The target is an HTH LytTR-type domain-containing protein from Chitinophaga.

Target sequence: MSSQVVILVEASGGCSRIITREGTYLVSSNLSQLEEQLPVALFCRVHRSYIVALESITSVTENSVKVLDREIPLSRTYAEQLFSRLLIIF

Starting minibinder sequence: QKYYFYRFRTKSGKIYNLLANEKLSEEELEEIIEVVEEGEKIESEKEMRAFVQREGRKRLKEIVKRRKENQ

Computed backbone of the complex, before any changes:
Amino acid sequence: MSSQVVILVEASGGCSRIITREGTYLVSSNLSQLEEQLPVALFCRVHRSYIVALESITSVTENSVKVLDREIPLSRTYAEQLFSRLLIIF
Amino acid sequence: QKYYFYRFRTKSGKIYNLLANEKLSEEELEEIIEVVEEGEKIESEKEMRAFVQREGRKRLKEIVKRRKENQ
């Protein structure tokens, strides 16, 4: 874990899928548990099914974030949390 | 509307995450980082964010204008 950079965490049934550049790992913790364990300065929950690494985001819309070549949904509840952590120049 | 996400460290060592409505080259991002560094002189976080939004918007308009003049 610490030797690989986590990019995206995805809910998978009762488990979670941790996605890194080098591979995908299934862990027994759910997203809420992982959210508590991940450094808050580096990660943000963006959807009930997704946590993303801030440094891996390349673009954002009102209802999605782009990470790797994937469009990850950004729900309204979590959008306010994400945007409150950002400087905005538009 | 698509926003471009930038993560950078200022000379003070602090890391920021920033959204802009324009894709920026490395040189153009440095201009925005200068605005953030000027904002770091402001003690109030709320006022600093407002300063960066106001002055960052202005600089971004200047960047876009320069691109059009160079076409």

All structures and binding effects described here are computed predictions, not measurements.

## Mutant 1

Q: Categorise binder changes Leu19 to Gln and Gly56 to Met against the starting template: affinity-enhancing, affinity-reducing, or affinity-neutral?

A: Strongly affinity-reducing, by prediction. Leu19, on the binder's second strand, nestles among target Val60, Phe83, Leu86, Ile88 and Phe90, while Gly56 grazes target Ile89. The mutant cannot be docked reliably. Polar glutamine may suit this greasy patch poorly, or methionine may crowd the interface.

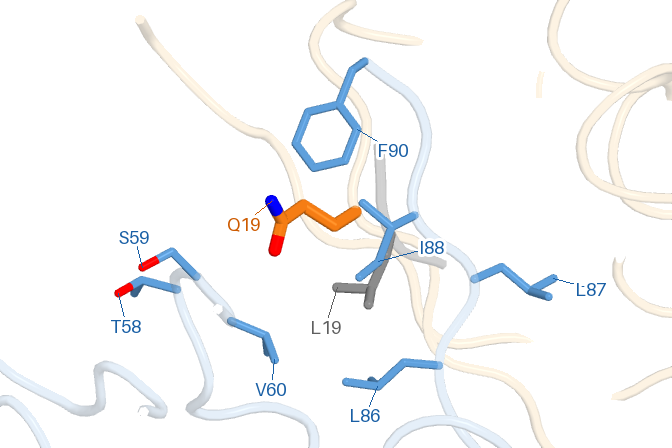
Binder Leu19 to Gln, old side chain gray and new orange, with target residues including Val60, Leu86 and Ile88 in blue. Dashes in these pictures mark polar contacts in a single prediction; some don't hold up in repeat predictions, and the text doesn't count them.

## Mutant 2

Q: Is changing binder Gln1 to Asn and Leu19 to Trp harmful or helpful?

A: Very harmful, the prediction suggests. Gln1 hardly meets the target, whereas Leu19 fills its hydrophobic patch. No dependable binding arrangement emerges. Tryptophan is plausibly too bulky, though its effect is not isolated.

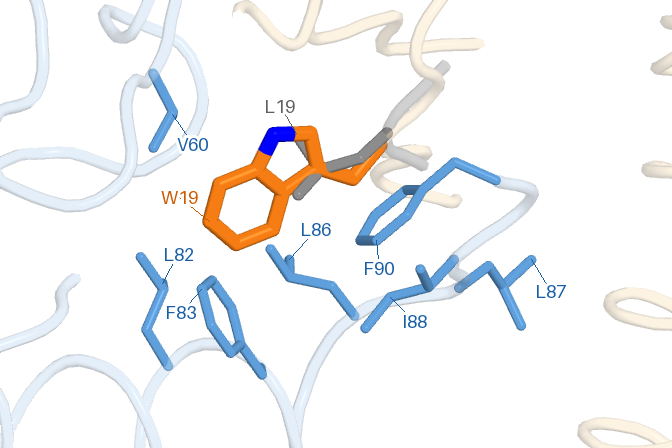
Binder Leu19 to Trp, with target Val60, Phe83, Leu86 and Ile88.

## Mutant 3

Q: Does changing binder Gln1 to His and Lys2 to Glu improve complementarity with the target?

A: Yes, predicted binding improves, and this becomes the template. His1 stays peripheral. Lys2 rests against target Ser59; Glu2 also hydrogen-bonds to it and reaches target Thr61. A carboxylate suits these hydroxyl-bearing neighbours, although either change could contribute.

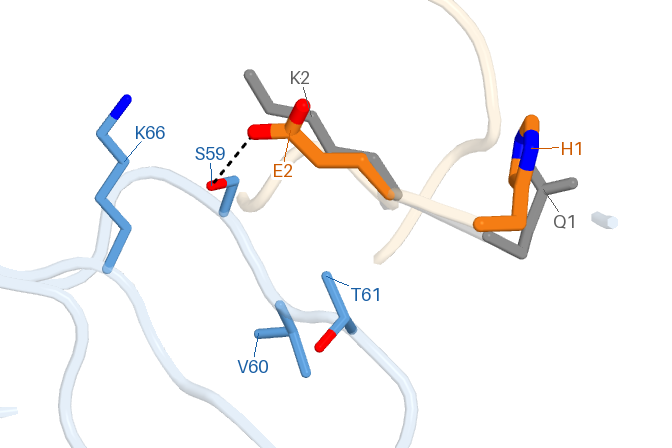
Binder Lys2 to Glu and Gln1 to His, with target Ser59, Val60 and Thr61.

## Mutant 4

Q: Gain, loss or no change from binder Glu2 to Pro?

A: A predicted loss, so Glu2 stays. Proline cannot make glutamate's hydrogen bond to target Ser59 and only brushes Ser59, Val60 and Thr61, suggesting that this loop benefits from a polar contact.

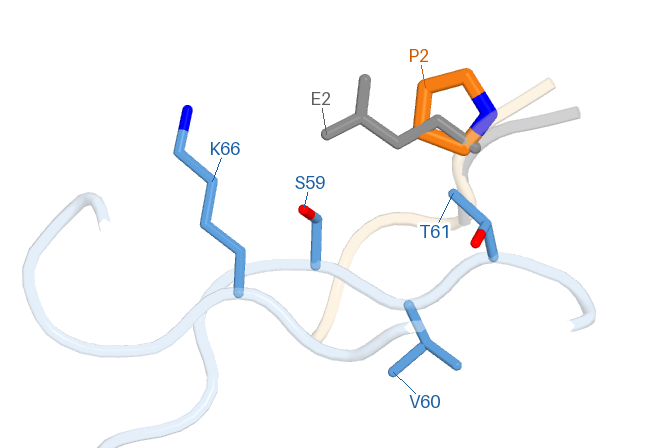
Binder Glu2 to Pro, with target Ser59, Val60 and Thr61.

## Mutant 5

Q: Is binder Leu60 to Tyr harmful or helpful to the complex?

A: Very harmful, as modelled. On the binder's second helix, tyrosine keeps leucine's contact with target Ile89 and adds Phe90. However, target Ile89 loses its backbone hydrogen bond with binder Leu19 and its packing with binder Ala20. The larger ring may pry the paired strands apart.

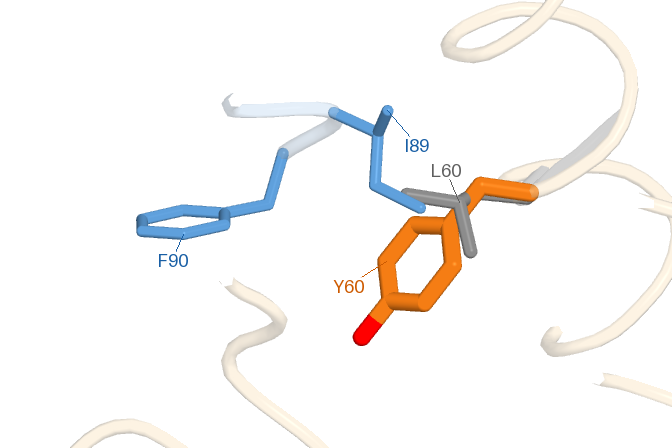
Binder Leu60 to Tyr beside target Ile89 and Phe90, with the old binder overlaid on the new pose.

## Mutant 6

Q: Is the mutant with binder Ala20 to Arg and Val52 to Ser a stronger binder than the template, or a weaker one?

A: A much weaker one is predicted. Ala20 and Val52 lie against target Ile89 and Leu87 respectively, and the mutant has no trustworthy placement. A long charged side chain and a small polar one probably cover these hydrophobic residues poorly.

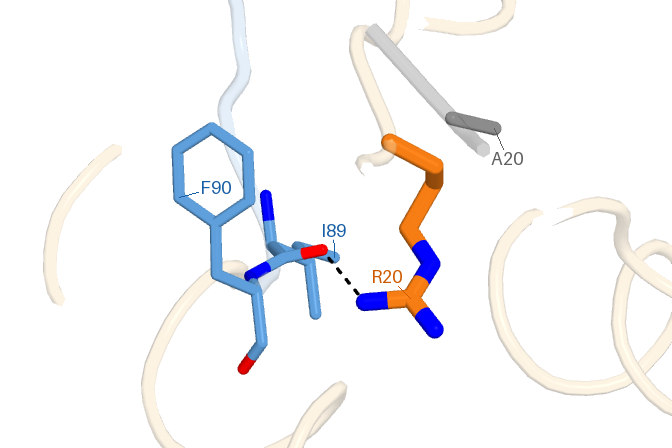
Binder Ala20 to Arg, with target Ile89 and Phe90.

## Mutant 7

Q: Categorise binder Tyr4 to Phe with Leu60 to Phe: affinity-enhancing, affinity-reducing, or affinity-neutral?

A: Sharply affinity-reducing in the model. Position 4 loses its faint contact with target Thr58 and Ser59. Phe60 reaches target Phe90 as well as Ile89, but binder Glu2, Val36 and Arg49 lose interactions. Together with the tyrosine result, this suggests that rings fit position 60 badly.

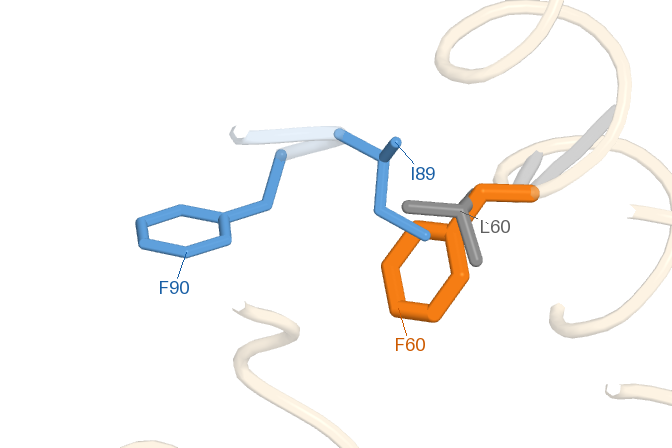
Binder Leu60 to Phe beside target Ile89 and Phe90, with the old binder overlaid on the new pose.

## Mutant 8

Q: Is changing binder Arg7 to Ile and Ile32 to Met harmful or helpful?

A: Very harmful, according to the prediction. In the template, Arg7 meets target Glu55 and Ile32 meets target Ile89; the mutant's placement is uncertain. Losing a favourable charge pairing could matter, as could exchanging a branched side chain for a flexible one.

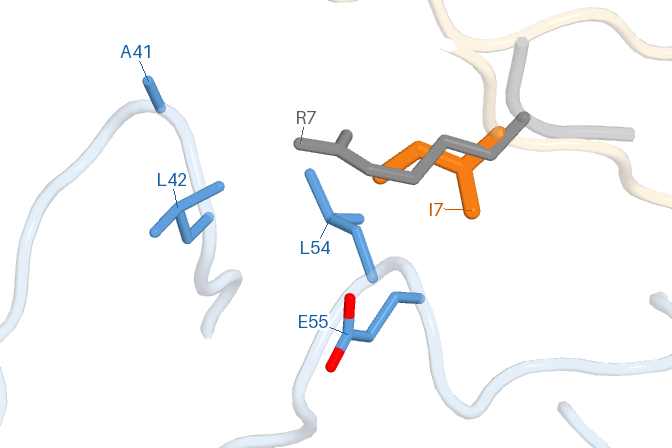
Binder Arg7 to Ile, with target Leu42, Leu54 and Glu55.

## Mutant 9

Q: Does changing binder Ile32 to Leu and Val52 to Ile improve complementarity at the interface?

A: No, predicted binding is essentially unchanged, and the template stays. Position 32 still contacts target Ile89, and position 52 target Leu87. Similar branched side chains seem to do the same job.

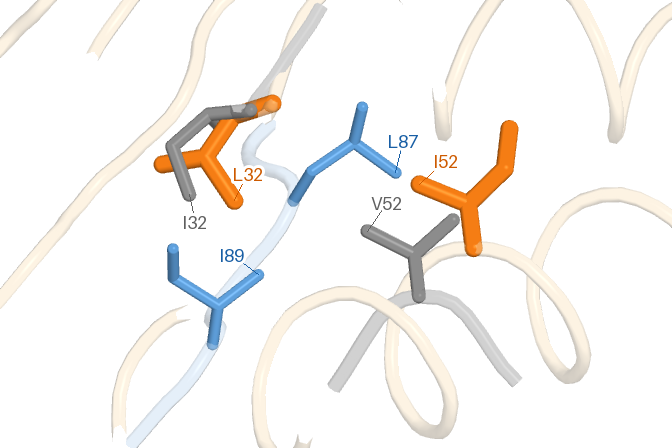
Binder Val52 to Ile and Ile32 to Leu, with target Leu87 and Ile89.

## Mutant 10

Q: Gain, loss or no change from binder Gln53 to Asp?

A: A computed loss. Glutamine lies against target Ile88 and hydrogen-bonds to the backbone of target Phe90. Aspartate keeps neither interaction. It is probably too short, and its negative charge may be unwelcome near the end of the target chain.

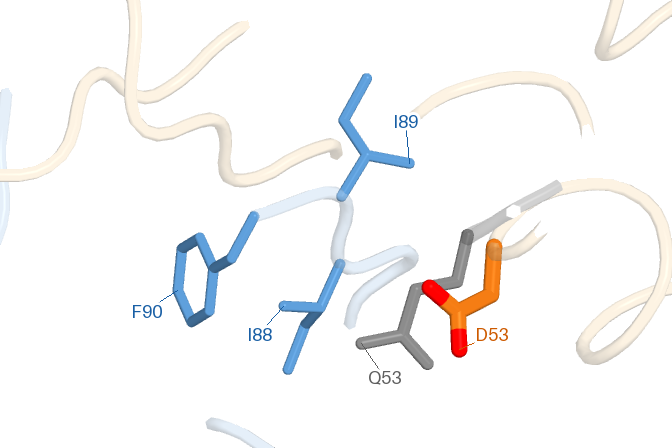
Binder Gln53 to Asp, with target Ile88, Ile89 and Phe90.

## Mutant 11

Q: Is changing binder Arg49 to Lys and Gln53 to His harmful or helpful to the complex?

A: Helpful, by prediction, and both changes enter the template. The hydrogen bond from position 49 moves from the backbone of target Leu86 to that of Ser84. His53 preserves glutamine's interactions with target Ile88 and Phe90. The new pair may fit more comfortably, but neither change can be credited alone.

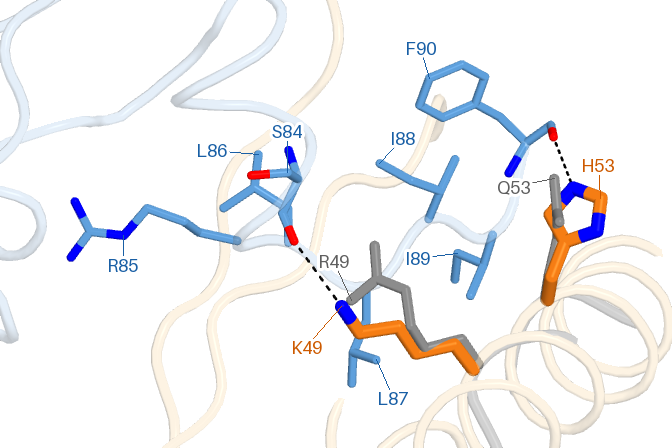
Binder Gln53 to His and Arg49 to Lys, with target Ser84, Leu86, Ile88 and Phe90.

## Mutant 12

Q: Which better describes the mutant with binder Phe5 to Ile and Val52 to Trp: stronger than the template, or weaker?

A: Far weaker, as computed. Ile5 keeps phenylalanine's contacts with target Ile57 and Leu86 but loses Leu54 and Thr58, including a backbone hydrogen bond to the latter. Trp52 still meets target Leu87, while binder Tyr16 no longer does. One site may be underfilled and the other overfilled.

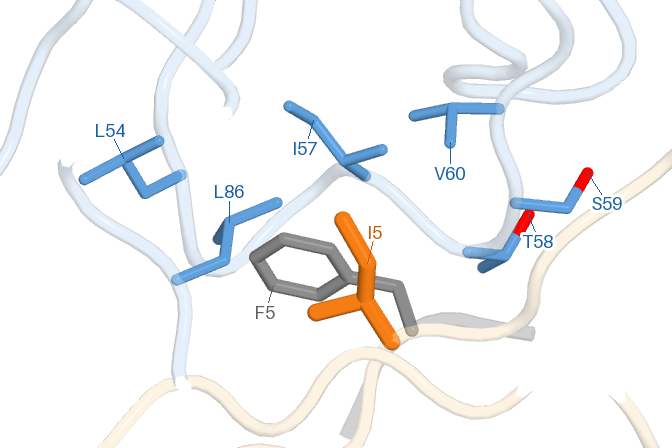
Binder Phe5 to Ile, with target Leu54, Ile57, Thr58 and Leu86.

## Mutant 13

Q: Categorise binder Tyr4 to His with Val36 to Leu: affinity-enhancing, affinity-reducing, or affinity-neutral?

A: Predicted to be strongly affinity-reducing. Position 4 remains marginal and position 36 still contacts target Leu87, yet binder Tyr16, Lys49 and His53 lose interactions with target Leu87, Ser84 and Ile88 respectively. The longer leucine may displace its neighbours, or histidine may support the first strand less well.

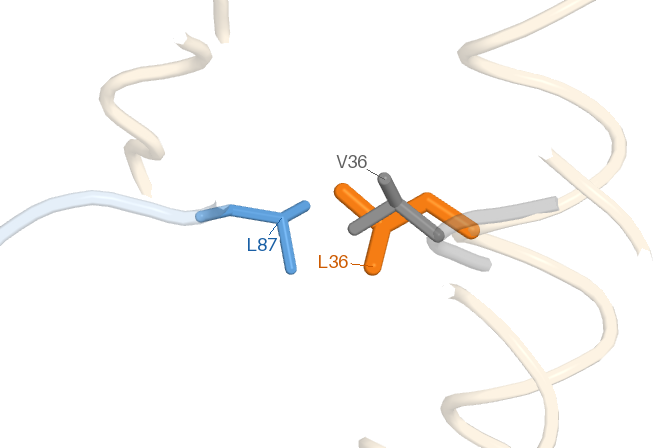
Binder Val36 to Leu, with target Leu87.

## Mutant 14

Q: Is binder Tyr4 to Trp harmful or helpful?

A: Helpful, the prediction suggests, and Trp4 joins the template. Both rings only skim target Thr58 and Ser59, so the contacts do not explain the gain.

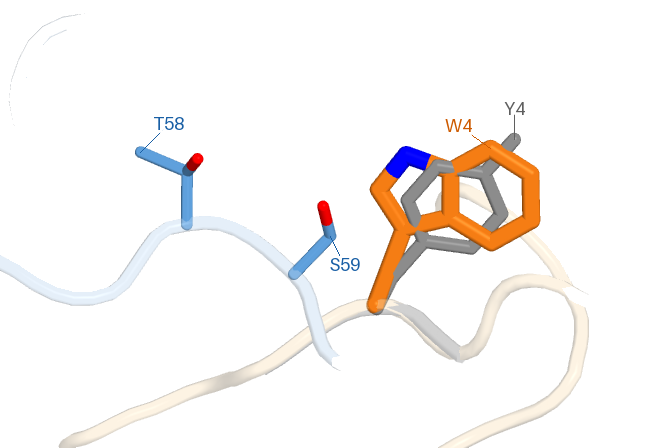
Binder Tyr4 to Trp, with target Thr58 and Ser59.

## Mutant 15

Q: Does binder Asn17 to Thr improve complementarity with the target?

A: No, modelled binding worsens greatly. Threonine keeps the backbone hydrogen bond with target Leu87 and adds packing against Leu86. Meanwhile, binder Phe5 shifts from target Leu54 to Val60, and binder Leu19 loses target Ile88. The added contact may come at the expense of the central hydrophobic fit.

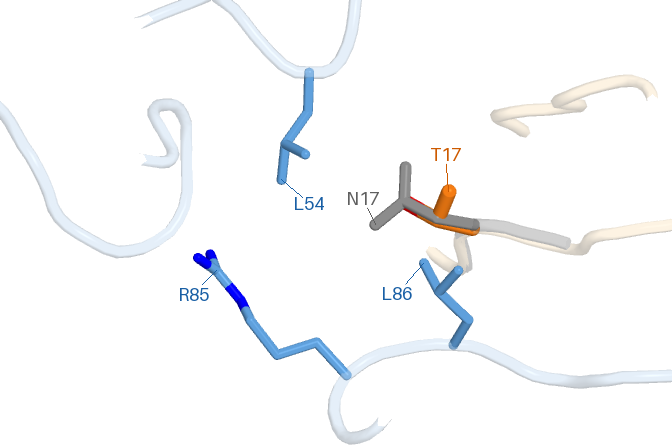
Binder Asn17 to Thr, with target Leu54, Arg85 and Leu86.

## Mutant 16

Q: Gain, loss or no change from binder His53 to Lys?

A: No appreciable change is predicted, and His53 stays. Lysine retains packing against target Ile88 but drops the hydrogen bond to target Phe90. That bond therefore seems dispensable, and aspartate's earlier penalty more likely reflects lost packing or negative charge.

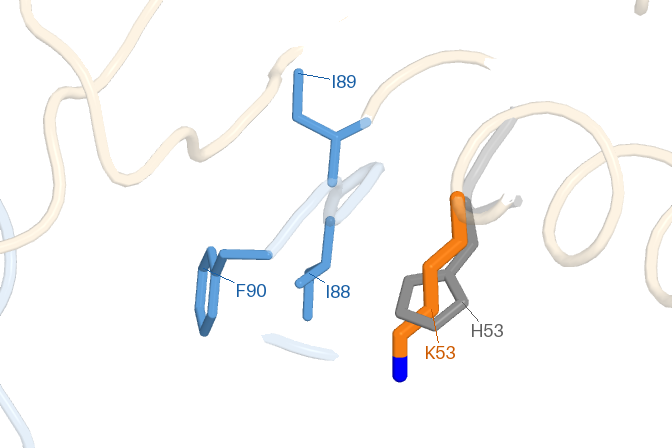
Binder His53 to Lys, with target Ile88, Ile89 and Phe90.

## What the target wants

The best design is mutant 14, which carries Gln1 to His, Lys2 to Glu, Tyr4 to Trp, Arg49 to Lys and Gln53 to His. It is predicted to bind far better than the start, with a confidently modelled interface.

Final sequence: HEYWFYRFRTKSGKIYNLLANEKLSEEELEEIIEVVEEGEKIESEKEMKAFVHREGRKRLKEIVKRRKENQ

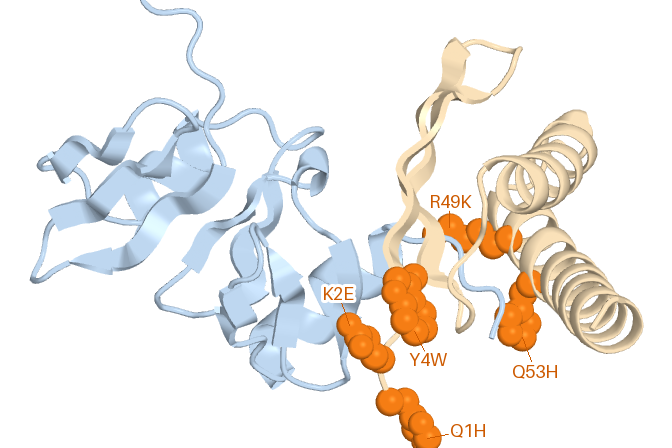
The final complex, with the target pale blue, the binder pale orange and side chains that differ from the start as orange spheres.

The predictions favour a binder that pairs backbones with two stretches of the target: binder Tyr3 and Phe5 with target Val60 and Thr58, and binder Asn17 and Leu19 with target Leu87 and Ile89. Aromatic Phe5 and medium-sized Leu19 appear to anchor the hydrophobic surface, while aliphatic side chains at binder positions 18, 20, 32, 36, 52 and 60 enclose target Leu87 and Ile89.

Around this core, they favour binder Glu2 beside target Ser59, accompanied by His1, along with Trp4 and the pairing of Lys49 with His53. Position 53 appears to need enough reach to meet target Ile88.

They disfavour proline at binder position 2, threonine at 17, aspartate at 53 and aromatic rings at 60. Paired changes also caution against putting polar or much larger residues in the core, and an added contact may be a poor trade if it disturbs the existing packing.